The target is a subtilisin inhibitor-like protein from Antricoccus suffuscus.

Target sequence: MYPTVHIDHFQSPSGNLACMIIDDGSAPSSVRCDVLSHTFTPPQEPPGGCGATGFGSSIALAPGVPARFICAGDTVADPSLPVLAYGTTSVVGTFSCDSKEDGIVCADLGSGHWFRIAKASYSLN

Starting minibinder: NEPSPEMIEEMQELMHEFSDMVAQLEKEFDEQGISQEEQQEKIDDFQREKQEEYAKRFREILKKYA

A model of the two together, with the target as the first chain:
Amino acid sequence: MYPTVHIDHFQSPSGNLACMIIDDGSAPSSVRCDVLSHTFTPPQEPPGGCGATGFGSSIALAPGVPARFICAGDTVADPSLPVLAYGTTSVVGTFSCDSKEDGIVCADLGSGHWFRIAKASYSLN
Amino acid sequence: NEPSPEMIEEMQELMHEFSDMVAQLEKEFDEQGISQEEQQEKIDDFQREKQEEYAKRFREILKKYA
């Protein structure tokens, strides 16, 4: 089991991944991770598309909903963010994110939905 | 109500098991020189093949800690 911290906004050690967890009642609960540089091909945009915003670099969970790519014209990345070291888990409310050398894995522990986001691939569950 | 450490560990083991299999396939495909496009097709097929098994195992963990 990874050692656990409670950081709601962090980056991977390389800085290529950044995540934000909201589960404090200030806004609708979610976890979102962005990848700055990726080699994977994202899934097809949903019907209607993202318009002028971007698609393919951000994956999110909302409570009880399967993980999915989202339309995003902004980023949660910031080079000044605390680093979630490899082999560390951050838990905030019912969400967890695990920092691995080959990506970040986040889960909604209340529903069992989860995602993995990495440079070369992703998993949506 | 915060998830128990035991539940987190079980979920973690399962997610990491799946993720580590994908990472190992990527490493093997890179060593074989398979194009990025072909690698993604093979990885997508693998994940699709495993998705129902892992979804069932996740649901059993949730039921255990419900």
């Amino acid at each position: 089991m990874y050692p656990t911290v409670h950081i709601d906004h962090f980056q991977s050690p390389s800085g290529n991944l950044a995540c934000m967890i909201i589960d404090d009642g200030s806004a609708p609960s979610s976890v979102r991770c962005d990848v700055l540089s990726h080699t994977f091909t994202p899934p097809q945009e949903p019907p209607g598309g993202c318009g002028a915003t971007g698609f393919g670099s951000s994956i999110a969970l909302a409570p009880g909903v399967p993980a999915r790519f989202i339309c995003a014209g902004d980023t949660v990345a910031d080079p000044s963010l605390p680093v979630l070291a490899y082999g560390t888990t951050s838990v905030v409310g019912t969400f967890s994110c695990d920092s691995k050398e080959d990506g970040i894995v986040c889960a909604d522990l209340g529903s069992g939905h989860w995602f993995r986001i990495a440079k070369a691939s992703y998993s949506l569950n | 109500n915060e998830p128990s450490p035991e539940m987190i560990e079980e979920m973690q083991e399962l997610m990491h098991e799946f993720s580590d299999m994908v990472a190992q396939l990527e490493k093997e495909f890179d060593e074989q020189g398979i194009s990025q496009e072909e690698q993604q097709e093979k990885i997508d097929d693998f994940q699709r093949e495993k998705q129902e098994e892992y979804a069932k195992r996740f649901r059993e963990i949730l039921k255990k800690y419900a």

All structures and binding changes here are a model's predictions, not experimental observations.

## Step 1: Two aromatics

Problem: Binder Met7 grazes target Leu109, while Gln12 hydrogen-bonds to target Thr89 and the Tyr2 backbone. What does M7F+Q12Y do?

Solution: It comes out far behind in the prediction. Phe7 packs against Leu109 and Tyr12 against Met1, Tyr2 and Asp98, but both hydrogen bonds vanish, which may outweigh the added packing.

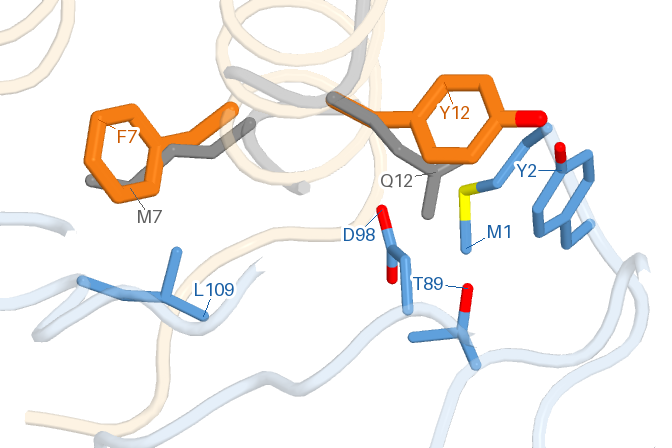
Q12Y and M7F near target Met1, Tyr2, Thr89, Asp98 and Leu109, with old side chains gray, new ones orange and target residues blue. Dashes in these pictures mark polar contacts in a single prediction; some don't hold up in repeat predictions, and the text doesn't count them.

## Step 2: Two alanines

Problem: Binder Glu2 has no steady contact, and Leu62 rests on target Ser111 and Gly112. How does E2A+L62A fare?

Solution: The model finds binding much less likely. Neither alanine holds a target contact, so lost leucine packing is a plausible cause.

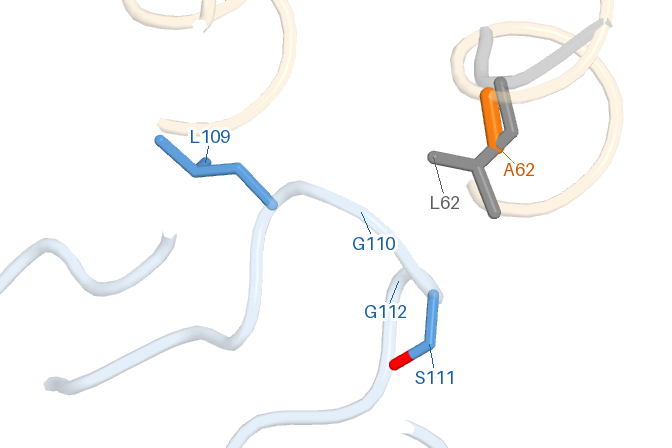
L62A beside target residues Leu109 through Gly112.

## Step 3: Positions 18 and 41

Problem: Binder Phe18 lies against target Trp114, and Glu41 makes no lasting contact. What about F18H+E41K?

Solution: This pair comes out ahead in the prediction and becomes the parent, the design that later mutations build on. His18 keeps the Trp114 packing with a more polar ring, and Lys41 stays off the target. The contacts don't explain the gain.

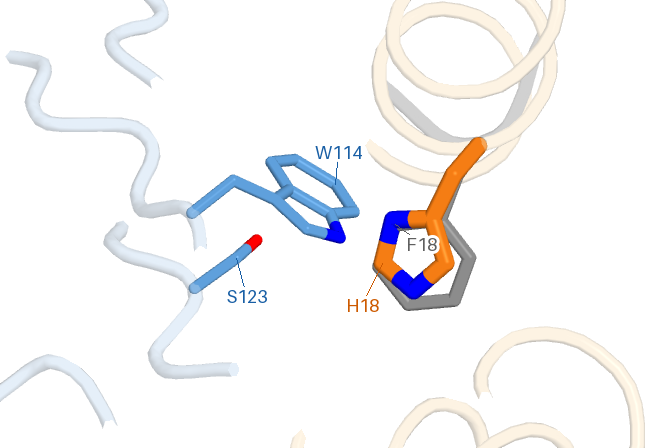
F18H with target Trp114 and Ser123.

## Step 4: Rearranging charges

Problem: In this parent, Gln12 bonds to target Thr89, His16 to Asp98, and Gln47 to Ser123 and the Tyr122 backbone. Binder Asp44 has no steady partner. What follows from Q12R+H16E+D44N+Q47D?

Solution: Binding is more likely, by the model, and all four carry forward into the new parent. Arg12 packs on Tyr2 and Asp98, Glu16 brushes Tyr2 and Lys100, Asn44 grazes Tyr122, and Asp47 keeps the Ser123 bond. Arginine near acidic Asp98 and glutamate near basic Lys100 may match charges better, though no mutation is tested alone.

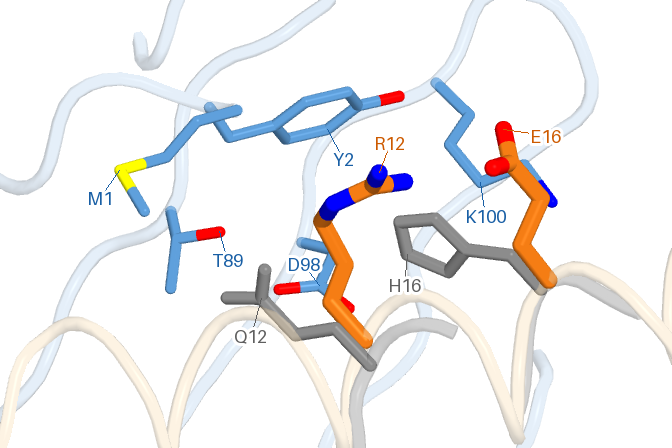
Q12R and H16E near target Tyr2, Thr89, Asp98 and Lys100.

## Step 5: Lysine and glycine

Problem: Binder Asn44 lightly touches target Tyr122, as Leu62 now does Leu109 and Gly110. How does N44K+L62G compare?

Solution: It falls far behind in the prediction. Both positions lose contact, and binder Gln40 loses its bond to the Tyr122 backbone. Glycine may also loosen the second helix.

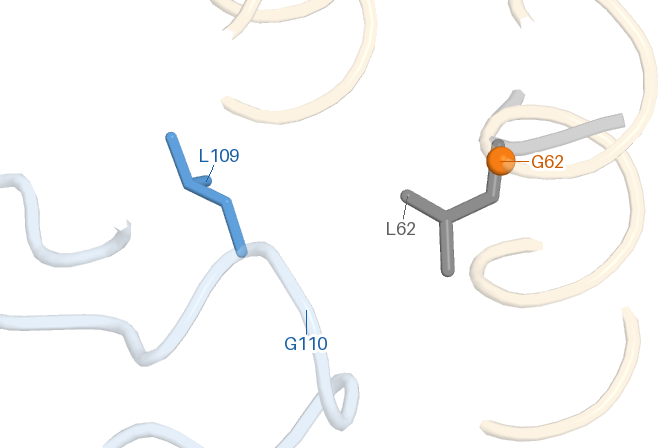
L62G beside target Leu109 and Gly110.

## Step 6: Larger and greasier

Problem: Binder Val22 packs on target Arg116, Gln36 bonds to Thr39, and Asn44 and Leu62 make glancing contacts. What happens with V22Y+Q36I+N44Q+L62F?

Solution: Predicted binding is much less likely, and the model cannot place the binder reliably. Isoleucine cannot make glutamine's side-chain bond, and the rings might crowd the interface, but these are guesses.

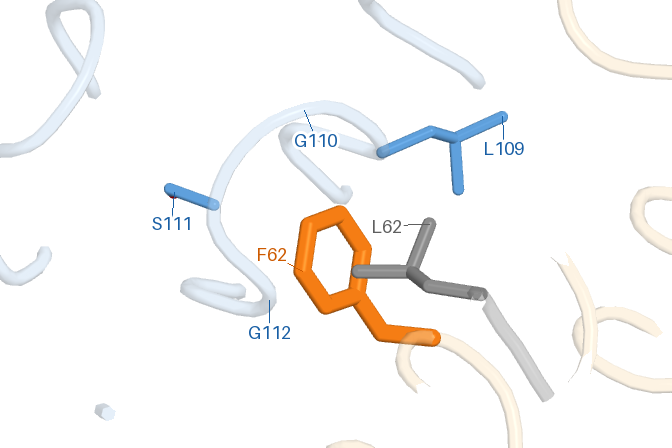
L62F with target residues Leu109 through Gly112.

## Step 7: Moving the arginine

Problem: Binder Arg12 and Glu16 face the target's Tyr2 region, Gln40 bonds to the Tyr122 backbone, and Tyr54 skims Trp114. What does R12Q+E16R+Q40R+Y54F bring?

Solution: The variant lands far behind the parent in the prediction. Arg16 forms a salt bridge with Asp98 and Arg40 keeps the backbone bond, but Gln12 touches only lightly and Phe54 loses contact. The binder shifts, pulling Met15 off target Val105, so the bridge may come at the expense of fit.

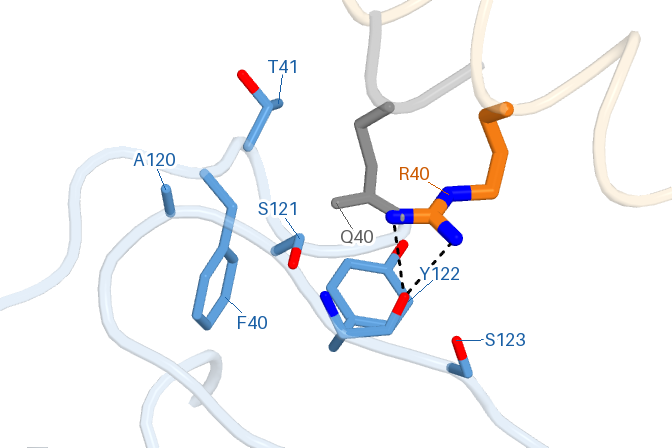
Q40R among target Phe40, Thr41, Ser121 and Tyr122.

## Step 8: Like for like

Problem: Binder Glu2 now bonds to target His6, and Arg12 lies against Tyr2 and Asp98. What about E2D+R12K, which preserves both charges?

Solution: By the model, it is much less likely to bind. Lys12 keeps the packing and adds a Thr89 bond, while the shorter Asp2 loses His6. Reach and shape seem to matter beyond charge.

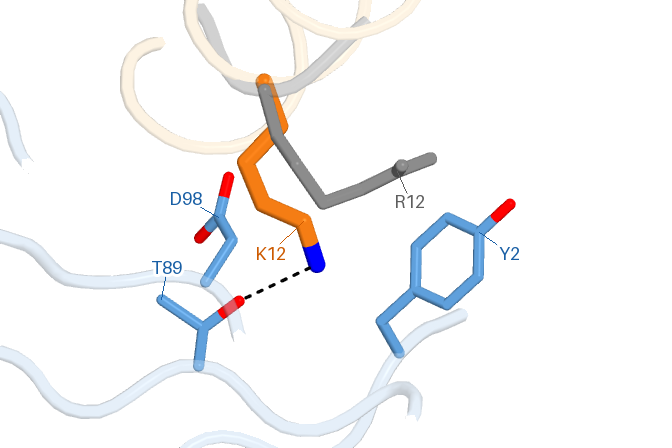
R12K with target Tyr2, Thr89 and Asp98.

## Step 9: Positions 15 and 54

Problem: Binder Met15 sits on target Val105, Ala107 and Trp114, with Tyr54 just touching Trp114. How does M15R+Y54N do?

Solution: It comes out about level in the prediction, and the parent stays. Arg15 keeps the packing, presumably through its long carbon chain, and adds a Ser96 hydrogen bond and an Asp98 salt bridge. Asn54 still grazes Trp114. Binder Pro3 and Met11 lose Leu109, perhaps offsetting the gains.

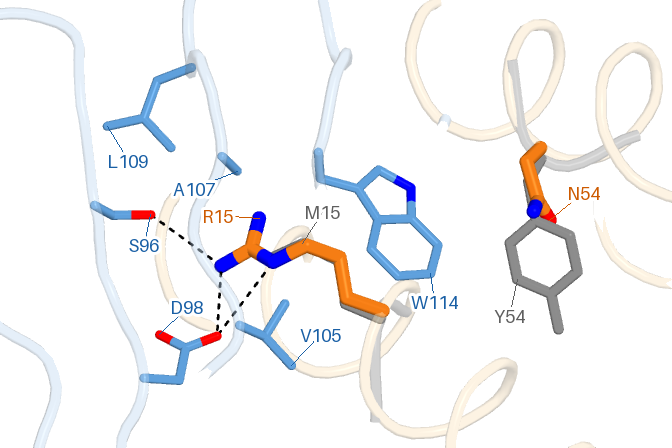
M15R and Y54N near target Ser96, Asp98, Val105, Ala107 and Trp114.

## Step 10: Across both helices

Problem: Binder Ile8 packs on target Val91 and Arg12 on Tyr2 and Asp98. Gln40 bonds to Tyr122, which Ile43 brushes. What results from I8H+R12T+Q40V+I43N?

Solution: The prediction puts it far behind. The binder shifts: His8 bonds to Asp98, Thr12 hardly touches the target, Val40 moves to Thr41, Pro42 and Pro43, and Asn43 loses contact. Losing anchors on both helices probably allows the slide.

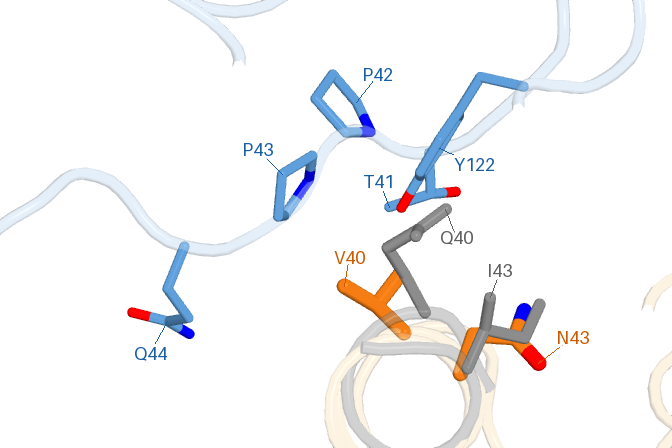
Q40V and I43N near target Thr41, Pro42, Pro43 and Tyr122, with the old binder laid onto the new pose.

## Step 11: A tyrosine and three reversions

Problem: Binder Met11 packs on target Leu109, Arg12 on Tyr2 and Asp98, Asn44 grazes Tyr122, and Asp47 bonds to Ser123. What about M11Y+R12Q+N44D+D47Q?

Solution: Binding looks much less likely to the model, and no dependable pose emerges. Undoing three step 4 mutations may contribute, as may the bulky Tyr11.

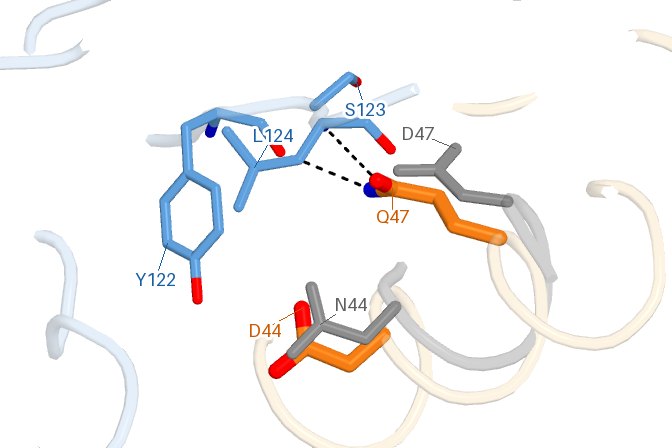
D47Q and N44D beside target Tyr122, Ser123 and Leu124.

## Step 12: Rings on the first helix

Problem: Binder Glu9 bonds to the target's Tyr2 backbone, Arg12 meets Asp98, Glu16 skims Lys100, and His18 packs on Trp114. How does E9F+R12Y+E16K+H18Y fare?

Solution: It trails far behind in the prediction. Phe9 packs on Met1 and Tyr2, Tyr12 on Tyr2 and Asp98, and Tyr18 on Trp114. However, the backbone bond disappears and Lys16 sits against Lys100, so poorer polar matching is a likely cause.

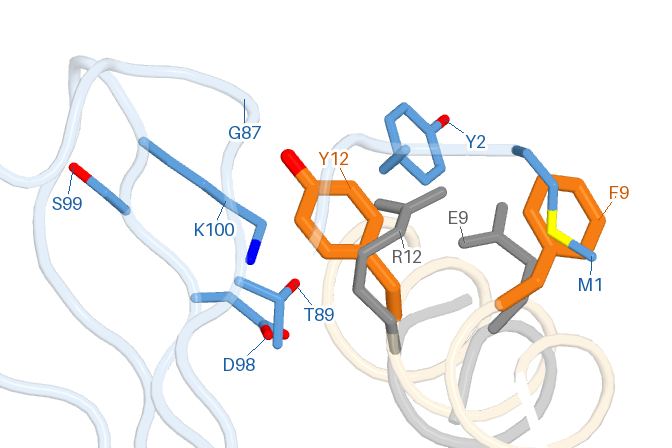
R12Y and E9F near target Met1, Tyr2, Asp98 and Lys100.

## Step 13: Lysine with valine

Problem: Binder Arg12 packs on target Tyr2 and Asp98, and Gln36 bonds to Thr39. What does R12K+Q36V do?

Solution: The model rates it much less likely to bind. Lys12 bonds to Thr89 but leaves Tyr2, and Val36 only brushes Thr39 and Phe40. As in step 8, lysine comes with a lost hydrogen bond elsewhere, so its own cost is uncertain.

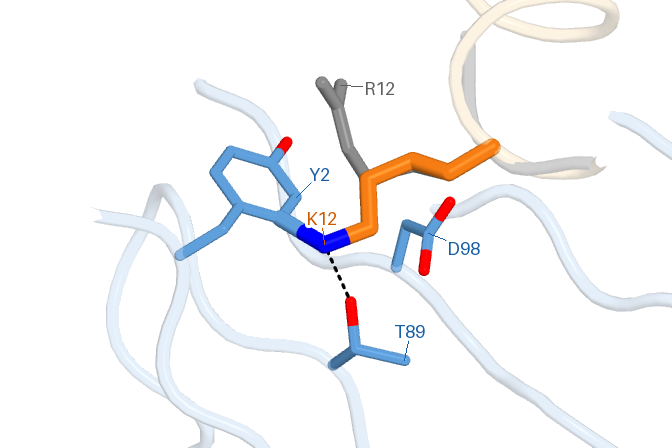
R12K beside target Tyr2, Thr89 and Asp98.

## Step 14: Positions 40 and 47

Problem: Binder Gln40 bonds to the target's Tyr122 backbone, and Asp47 to Ser123. What happens with Q40N+D47R?

Solution: This pair is far behind in the prediction, with no trustworthy placement. Asparagine may be too short to reach the backbone, and arginine may fit poorly beside Ser123.

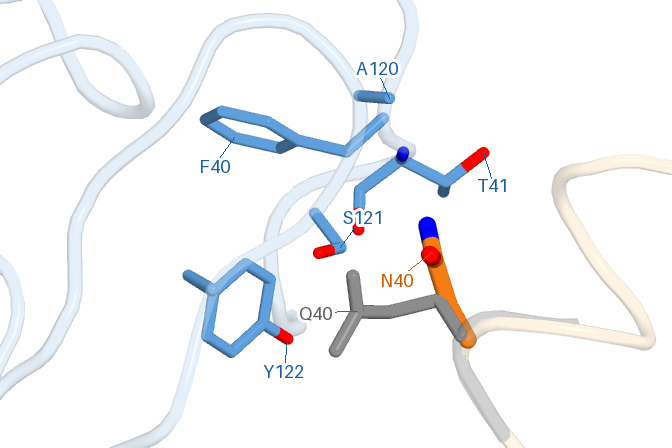
Q40N near target Phe40, Thr41, Ser121 and Tyr122, with the variant laid onto the parent's pose.

## Step 15: Two branched side chains

Problem: Binder Glu9 packs on target Met1 and bonds to the Tyr2 backbone, while Tyr54 grazes Trp114. How does E9I+Y54L compare?

Solution: Binding becomes much less likely, by the model. Leu54 still touches Trp114 lightly, but Ile9 loses contact. Together with step 12, this suggests that glutamate's backbone bond matters.

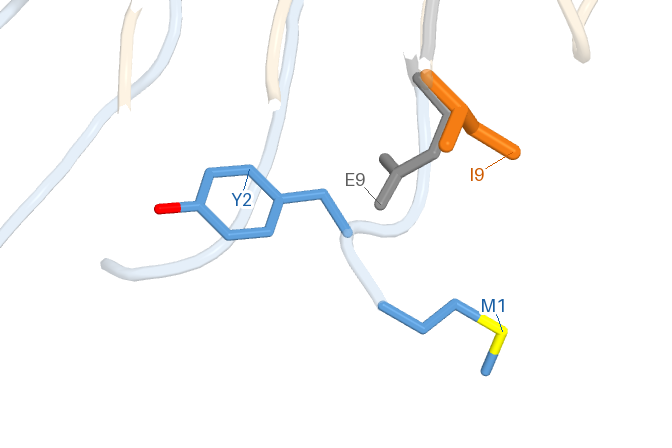
E9I beside target Met1 and Tyr2.

## Step 16: Redistributing bulk

Problem: Binder Ser19 grazes target Lys100, Val105 and Arg116, and Val22 packs on Arg116. Phe58 covers Leu109, Gly112 and Trp114, and Leu62 skims Leu109 and Gly110. What does S19W+V22D+F58N+L62S give?

Solution: It comes out far behind in the prediction. Trp19 packs broadly, Asp22 bonds to Ser123, Asn58 bonds to the Gly112 backbone, and Ser62 brushes Gly110. The binder shifts and Arg12 leaves Tyr2 and Asp98. The new contacts apparently cannot replace that fit and Phe58's hydrophobic cover.

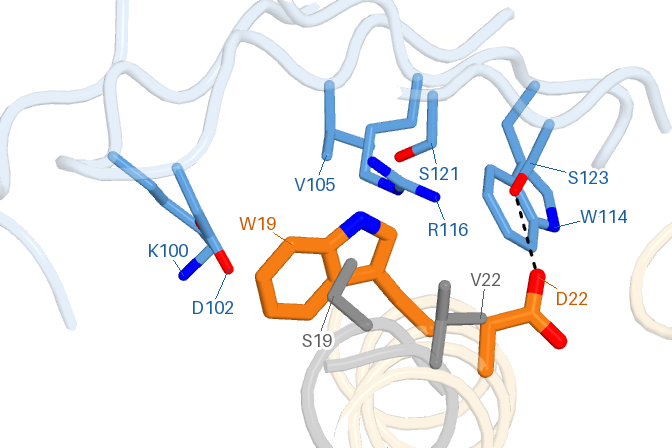
S19W and V22D near target Lys100, Val105, Trp114, Arg116 and Ser123.

## What this target wants

The best design is the step 4 parent, carrying Q12R+H16E+F18H+E41K+D44N+Q47D. It comes out far ahead of the start in the prediction, with a confidently modelled interface.

Final minibinder: NEPSPEMIEEMRELMEEHSDMVAQLEKEFDEQGISQEEQQKKINDFDREKQEEYAKRFREILKKYA

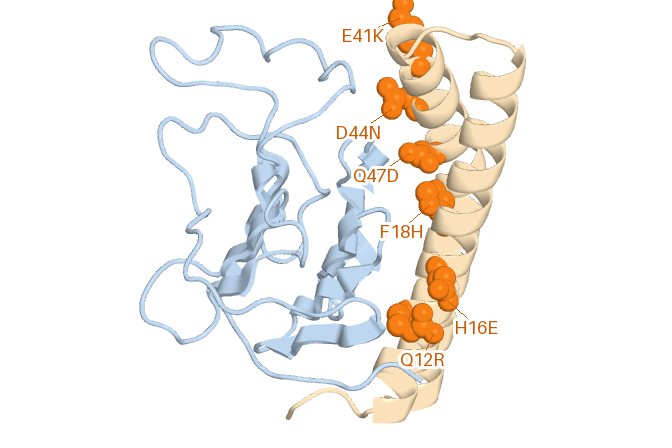
The final complex, with the target pale blue, the binder pale orange and side chains that differ from the start as orange spheres.

Mutations always came in groups, so single-position lessons are inferences. The predictions favor hydrophobic cover of the target's Val91, Val105, Ala107, Leu109 and Trp114, supplied by binder Ile8, Met11, Met15 and Phe58, with His18 also against Trp114. Position 15 appears to tolerate arginine, which keeps that packing.

Around this patch, they favor binder Arg12 against target Tyr2 and Asp98, and Glu16 near Lys100. They also favor polar side chains of the right length: binder Glu2 for target His6, Glu9 for the Tyr2 backbone, Gln36 for Thr39, Gln40 for the Tyr122 backbone, and Asp47 for Ser123.

The predictions argue against trading those hydrogen bonds for hydrophobic groups, shortening the side chains that make them, or replacing Arg12 or Leu62. Extra salt bridges bring no predicted gain in the variants that give up existing packing.